The starting design was a nanobody (VHH) that lay across the strands and neighbouring loops of its target, a YugN-like family protein, using its framework as well as all three CDRs. Every structure and every effect on binding described here came from computational prediction, and none was measured in a laboratory.

Target sequence: MKFEESGIEGLTADLNRLDDIMENEGFVRAGQWDYERVTYDRKFDMVEGRFYLRVFGYAIEGDVGARRAVIKLMTPLLGKYYYPHGVEYGEDEHFPPQLLKTSKTVLNSIKEKVSALEV

Starting nanobody: QVQLQESGGGLVQAGGSLRLSCAVSGITSKIEFEYWYRQAPGKQRELVAIIIRGNGPLYADSAKGRFTISRDNTKNTVYLQMDNLKPEDTAVYYCNAVDTVGFYWGQGTQVTVSS

The predicted pose of the binder on its target:
């Protein structure tokens, strides 16, 4: 699922400040990384299953390993985990209504915090 | 191990079109995402597009409205259709795949857009 109306796509922020915002919103960096992109995941364990809200972006100045980098954010994703295959983000996935509400609230909080820092 | 081979680059006049291909082989685990990146001389490598299985693609601002990423699952091949090409699109184009264990890069294909 995509959150095309979240207002997050295209926002920019310094990587260190973005890391602080995302950590405070309960996100962790994905275990896989490179110098060109950053991925933040927030896990939701529910009766209906395990879900991930993903916020990710790419470097437009510097790189992810540098002392200073500027990240441009992309459209956030919501997906369901299917053991052992991983997370499915497809349009056919169904999500608990409460998870959708929580996800939109979290994304709006991120939008407000990142917009205040936009470089 | 996963191997990526780009093809379809070349010289094209401004306003023209090219279709890049990325053949993906050696798949041992689920590929979660497939990407196109590009790097112009003297510039940082930049994102162009992402393909997500079972969902629509995502594009960087520079690619929106002109480029289309797609996948043929029977051939395990990712495509980048590039239309209305501009000299600013001149770069080496790389495909990239991500699975549960790592990142895999192709060797790149040169695209040159003349004015």
């Amino acid at each position: 699922m995509k959150f095309e109306e979240s207002g997050i796509e295209g926002l920019t922020a310094d990587l260190n400040r973005l890391d602080d915002i995302m950590e405070n919103e309960g996100f962790v960096r994905a275990g896989q990384w490179d110098y060109e992109r950053v991925t933040y995941d927030r896990k939701f364990d529910m009766v209906e299953g395990r879900f991930y809200l993903r916020v990710f972006g790419y470097a437009i100045e510097g790189d992810v390993g540098a002392r200073r980098a500027v990240i441009k954010l992309m459209t956030p994703l919501l997906g369901k985990y299917y053991y052992p295959h991983g997370v499915e983000y497809g349009e056919d996935e169904h999500f608990p209504p409460q998870l959708l509400k929580t996800s939109k609230t979290v994304l709006n909080s991120i939008k407000e915090k990142v917009s205040a820092l936009e470089v | 191990q996963v191997q990526l081979q780009e093809s379809g680059g070349g010289l094209v006049q401004a306003g023209g079109s090219l279709r890049l291909s990325c053949a993906v082989s050696g798949i041992t685990s689920k590929i979660e995402f497939e990407y196109w990146y590009r790097q112009a001389p003297g510039k940082q490598r930049e994102l162009v597009a992402i393909i997500i299985r079972g969902n629509g693609p995502l594009y960087a601002d520079s690619a929106k409205g002109r480029f289309t990423i797609s996948r043929d699952n029977t051939k395990n091949t990712v495509y980048l259709q590039m239309d209305n090409l501009k000299p600013e699109d001149t770069a080496v184009y790389y495909c990239n795949a991500v699975d549960t264990v790592g990142f895999y890069w192709g060797q790149g294909t040169q695209v040159t857009v003349s004015s």

Residues are numbered sequentially along each chain, without an antibody numbering scheme. The binder's F33 in CDR1 and I52 in CDR2 rested on target L77 and Y89, while the CDR2 turn ran past target K2 and E91. In CDR3, F103 lay against target Q32 and W33. The framework covered target E36, R37, Y58 and M74.

The first step indicated that if F33→N + D99→L were introduced, binding would likely be poorer. F33 had touched target R54, L77 and Y89, and the backbone of D99 had hydrogen-bonded to target Q32. The variant could not be placed reliably on the target. Losing an aromatic ring from a largely nonpolar patch was a plausible cause, though the two mutations could not be separated.

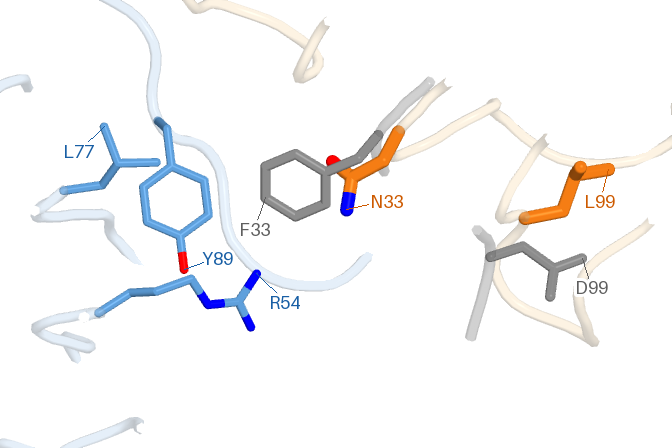
F33→N + D99→L near target R54, L77 and Y89, with old side chains in gray, new ones in orange and target residues in blue. These views use one predicted model apiece and draw its polar contacts as dashes; some don't hold up in repeat predictions, and the text doesn't count them.

F33→Y alone gave what was likely a poorer binder than the incumbent, still the starting design. Tyrosine kept the ring and added only a hydroxyl, yet no dependable binding mode emerged. The site beside target L77 and Y89 may have lacked room or a suitable partner for a polar group.

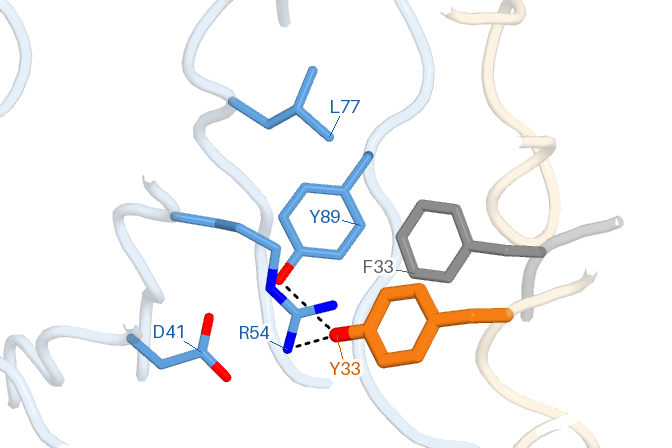
F33→Y among target D41, R54, L77 and Y89.

For variant Y59→I + F103→N, predicted affinity decreased relative to the incumbent. Y59 had only brushed target E9 and M74, whereas F103 had leaned on target Q32 and W33. The new arrangement was uncertain. A small amide seemed a poor substitute for a ring beside tryptophan, but either mutation could have contributed.

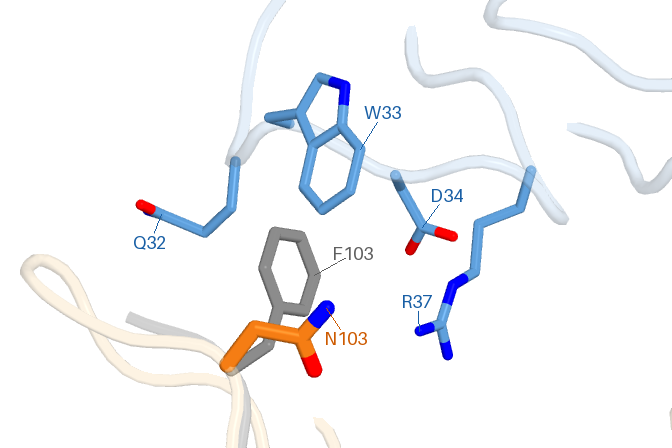
F103→N beside target Q32, W33, D34 and R37.

The K30→R + G54→S variant was predicted to be a stronger binder than the incumbent, and both mutations were carried forward. K30 had touched target H85 and formed a salt bridge with target E88; R30 rested on target P84 instead. G54 had made a backbone hydrogen bond to target E91, whereas S54 lay against target E88 and bonded to the backbone of target Y89 and G90.

Nearby, binder E32 gained a hydrogen bond to the backbone of target V87, binder N55 exchanged packing on target E91 for a hydrogen bond, and binder G56 lost its bond to target K2. Better pairing with the target's exposed backbone may have supplied the gain, although neither mutation was tested alone.

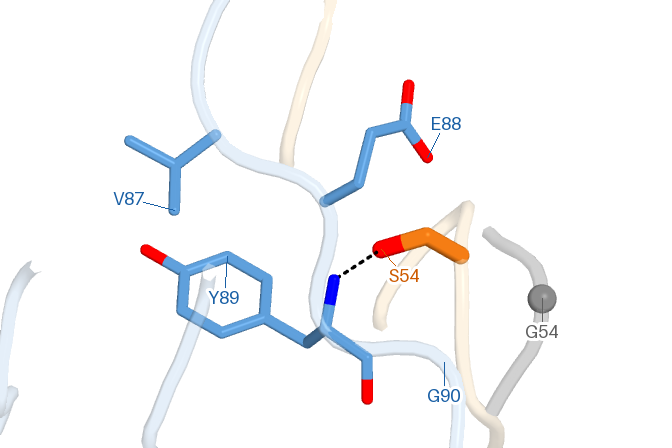
G54→S alongside target V87, E88, Y89 and G90.

If N55→W + N96→W were added, binding was expected to be far poorer. N55 had touched target K2 and Y89 while hydrogen-bonding to target E91 and the Y89 backbone. N96, in CDR3, had bonded to target R37. Two bulky indoles probably could not reproduce these compact polar contacts, and the variant found no convincing position.

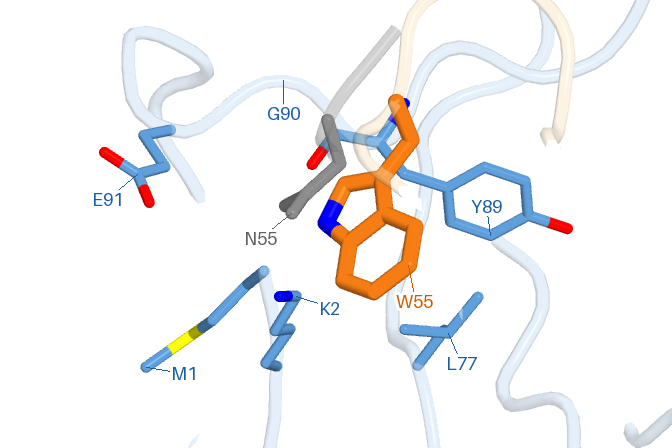
N55→W near target K2, Y89, G90 and E91.

N55→S + N96→I also made a likely far poorer binder than the incumbent, with no trustworthy placement. Serine has a shorter reach than asparagine, and the isoleucine side chain cannot hydrogen-bond to target R37. Together, the two steps suggested that at least one asparagine was needed for its particular shape and bonding pattern.

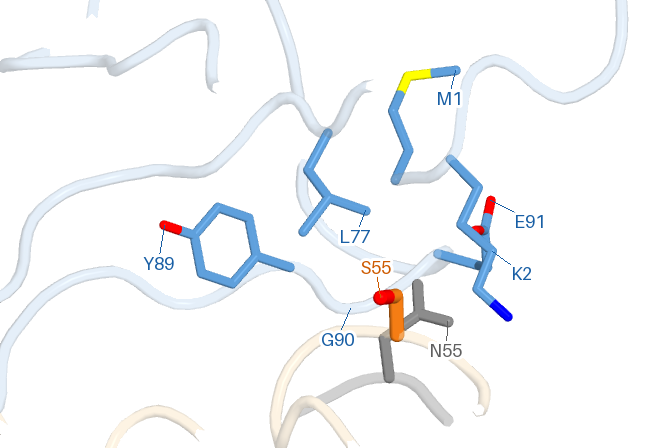
N55→S laid onto the earlier design's pose, near target K2, Y89, G90 and E91.

With variant S54→T + F103→G, computed affinity fell far below the incumbent's, and the binding geometry was unresolved. Threonine retained the hydroxyl, but its extra methyl may have crowded the close approach to target E88, Y89 and G90. Glycine removed the ring that by then covered target Q32, W33 and D34. Either change could have been costly.

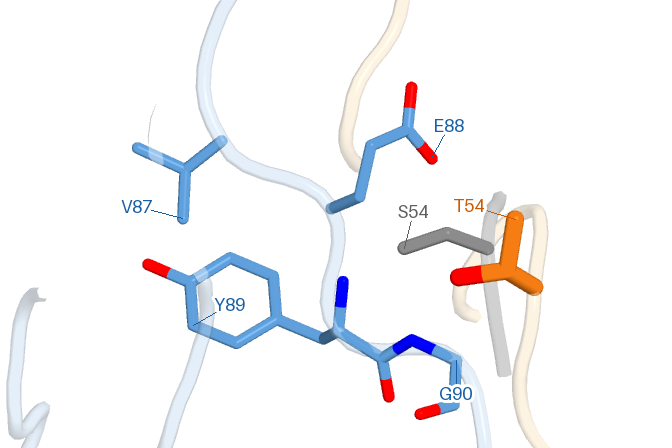
S54→T alongside target V87, E88, Y89 and G90.

The I50→L + Y59→R variant was modelled as a much weaker binder than the incumbent. Both original CDR2 residues had met target M74, I50 firmly and Y59 only marginally. One mutation reshaped an aliphatic side chain and the other replaced a ring with a positive charge, but the complex was too uncertain to show their new contacts.

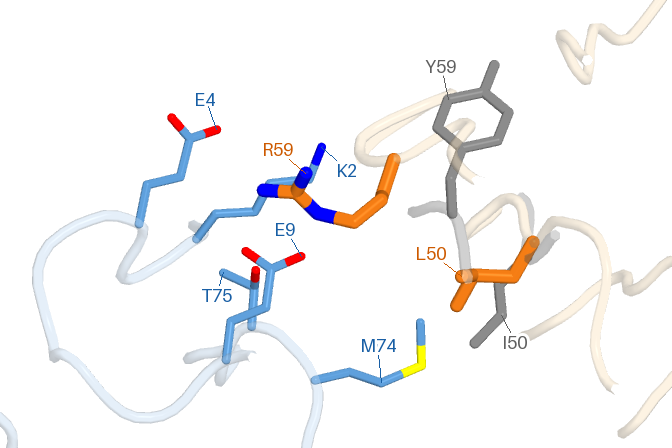
I50→L + Y59→R laid onto the earlier design's pose, near target K2, E4, E9, M74 and T75.

If I50→L was made by itself, binding was predicted to be better, and this variant became the incumbent. Where isoleucine had been touching target M74, leucine reached both M74 and F56, and binder L58 gained contact with target T75. Moving the branch one carbon outward apparently suited this nonpolar surface. The result also pointed to Y59→R, alone or in combination, as the liability in the preceding step.

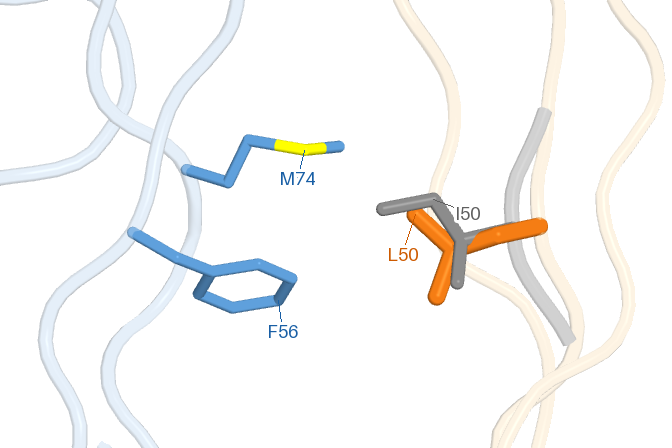
I50→L against target F56 and M74.

E34→M + V101→S yielded a likely better binder than the incumbent, and both were retained. Position 34 made no consistent target contact before or after. V101 had formed a backbone hydrogen bond to target Q32, which S101 merely grazed, and binder G102 lost its own bond to that residue.

Elsewhere, binder R30 left target P84 for a salt bridge with E88, binder E32 traded its bond to target V87 for packing on Y89, and binder N55 gained a hydrogen bond to target K2. Contacts at the mutated sites did not explain the improvement, which may have come indirectly from the way the loops settled.

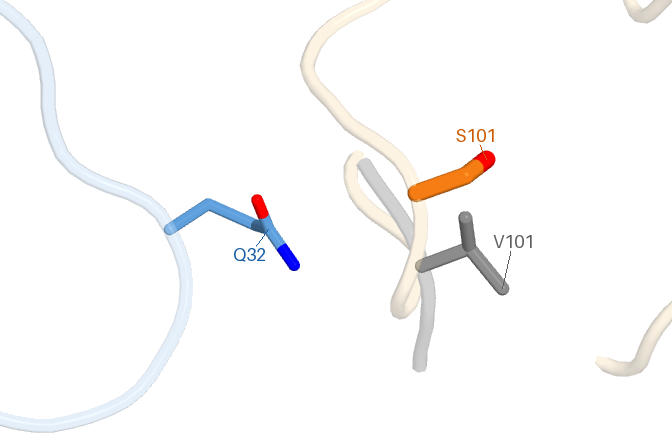
V101→S beside target Q32.

For variant F33→H + G56→V, predicted affinity decreased sharply. F33 had rested on target L77 and Y89, whereas H33 hydrogen-bonded to target R54 and touched target F56. V56 pressed against target K2, L77 and Y89, where glycine had scarcely reached K2. Binder I52 shifted from target L77 to F56, and binder R30 lost its salt bridge. The new contacts seemed to come at the expense of a better arrangement around target L77 and Y89.

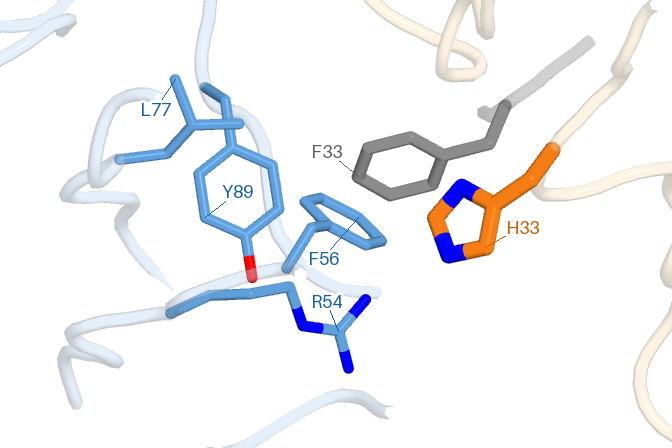
F33→H among target R54, F56, L77 and Y89.

The L50→F + G56→R variant was computed to be a far weaker binder than the incumbent and had no well-defined orientation. Phenylalanine may have been too large for the place leucine occupied on target M74. Arginine brought both bulk and positive charge into the turn beside target K2. Their separate costs remained unknown.

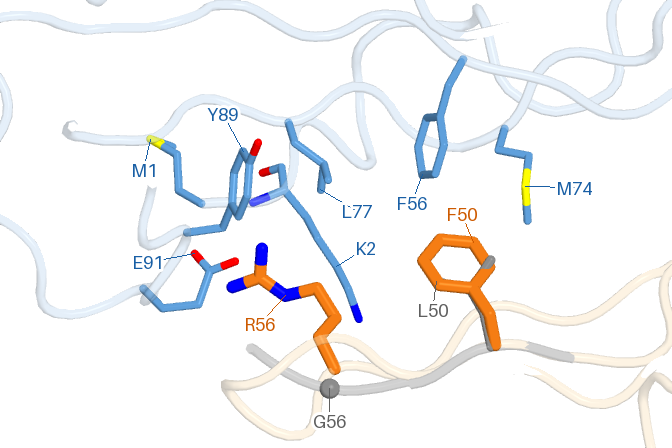
L50→F + G56→R laid onto the earlier design's pose, near target K2, F56, M74, L77 and Y89.

If P57→A was introduced, binding was likely to be far poorer. Alanine preserved the backbone hydrogen bond to target K2, so the damage appeared to lie elsewhere. Binder S54 lost its bond to target G90, binder N55 its bond to target K2, and binder E32 its contact with target Y89. Proline restricts backbone rotation, and it probably held CDR2 in the shape these interactions required.

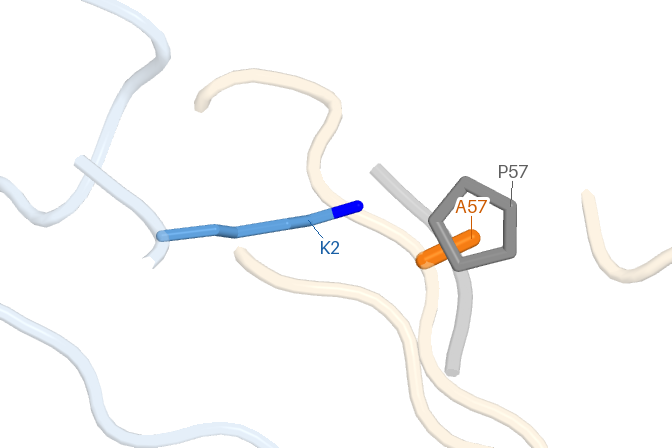
P57→A beside target K2.

V98→E left the binder likely on par with the incumbent and was not adopted. This CDR3 valine had lightly touched target Q32 and R37, and glutamate made similarly faint contact with target R54. Binder R53 gained a salt bridge with target E88, without evident benefit. Placing an acid near target arginines was apparently insufficient without close pairing.

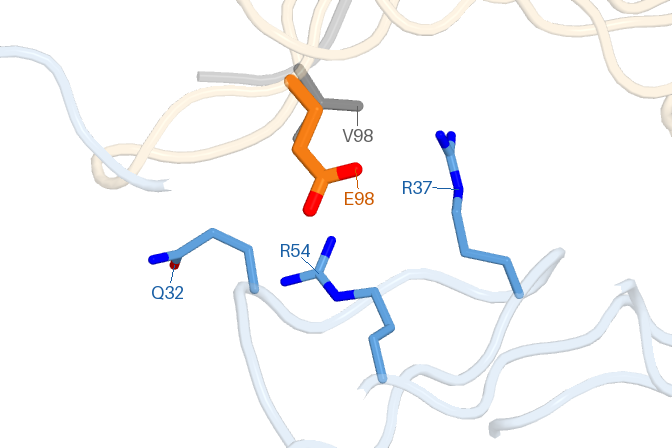
V98→E near target Q32, R37 and R54.

With variant G56→V + F103→N, modelled affinity dropped steeply. V56 again reached target K2 and Y89, while binder F33 lost its hold on target L77 and Y89. That patch had now been disturbed in both valine variants, suggesting competition for space. Meanwhile N103 only skimmed target D34 and R37, where the ring had covered both along with Q32 and W33.

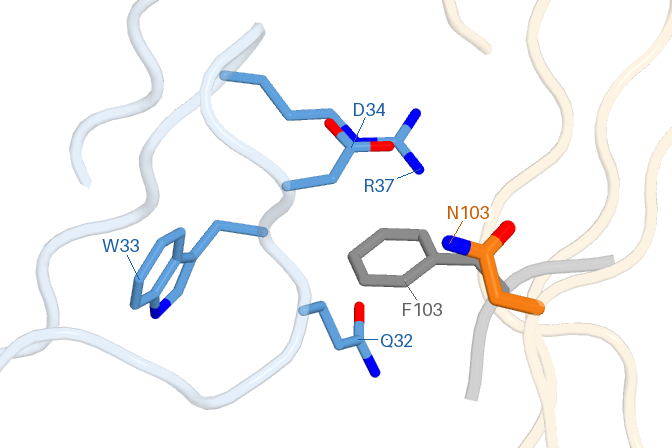
F103→N near target Q32, W33, D34 and R37.

The I52→A + P57→A variant was predicted to bind much more weakly than the incumbent, and its position could not be established. Alanine was presumably too short to replace I52 on target L77 and Y89. Because P57→A had been very damaging alone, however, this step gave no separate measure of the isoleucine's importance.

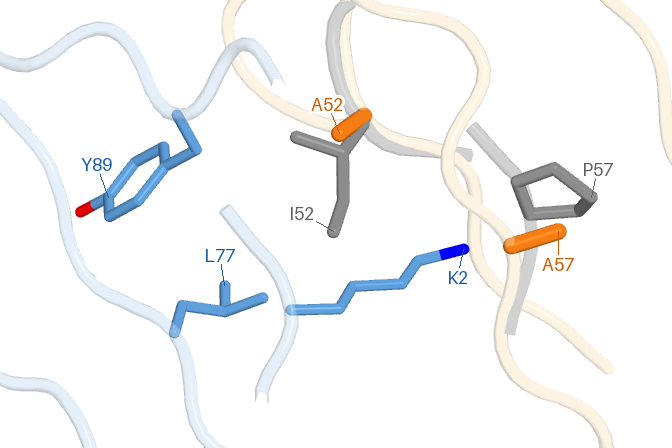
I52→A + P57→A laid onto the earlier design's pose, near target K2, L77 and Y89.

If R53→Y + F103→N were made, binding was expected to be far poorer. Neither residue at position 53 engaged the target steadily, and N103 retained packing only on target Q32. Binder R30 also lost contact with target H85, and binder S54 its bond to target G90. Every variant lacking F103 had fared worse, which implicated the ring, although it was never changed alone.

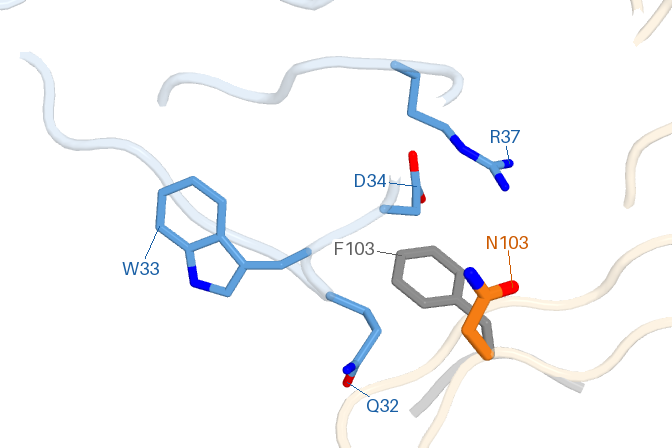
F103→N with target Q32, W33, D34 and R37.

The best design overall carried K30→R + E34→M + I50→L + G54→S + V101→S. It was predicted to bind far better than the starting nanobody, with a confidently modelled interface.

Final nanobody: QVQLQESGGGLVQAGGSLRLSCAVSGITSRIEFMYWYRQAPGKQRELVALIIRSNGPLYADSAKGRFTISRDNTKNTVYLQMDNLKPEDTAVYYCNAVDTSGFYWGQGTQVTVSS

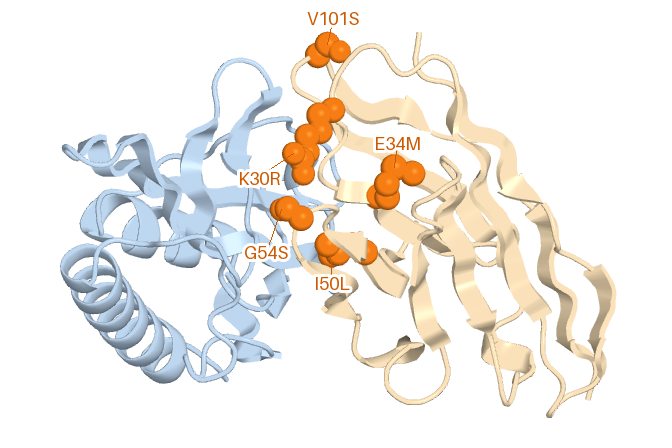
The whole final complex, with the target in pale blue, the binder in pale orange and side chains that differ from the start as orange spheres.

The predictions favoured well-fitted nonpolar side chains at three sites: binder F33 and I52 on target L77 and Y89, binder L50 on target M74, and binder F103 across target Q32, W33, D34 and R37. Along the target's E88 to E91 stretch they favoured small hydrogen-bonding residues, binder S54 and N55, followed by G56 and a loop-stiffening P57. Binder Y37 and N96 bonded to target R37, while binder R30, D61 and K64 supplied complementary charges for target E88, K72 and E9, respectively.

The clearest changes to avoid, each predicted to weaken binding on its own, were adding a hydroxyl to binder F33 and replacing binder P57 with alanine. Paired mutations argued less directly against enlarging binder positions 50, 54 or 56, replacing the asparagines at 55 and 96, or giving up the aromatic rings at 59 and 103.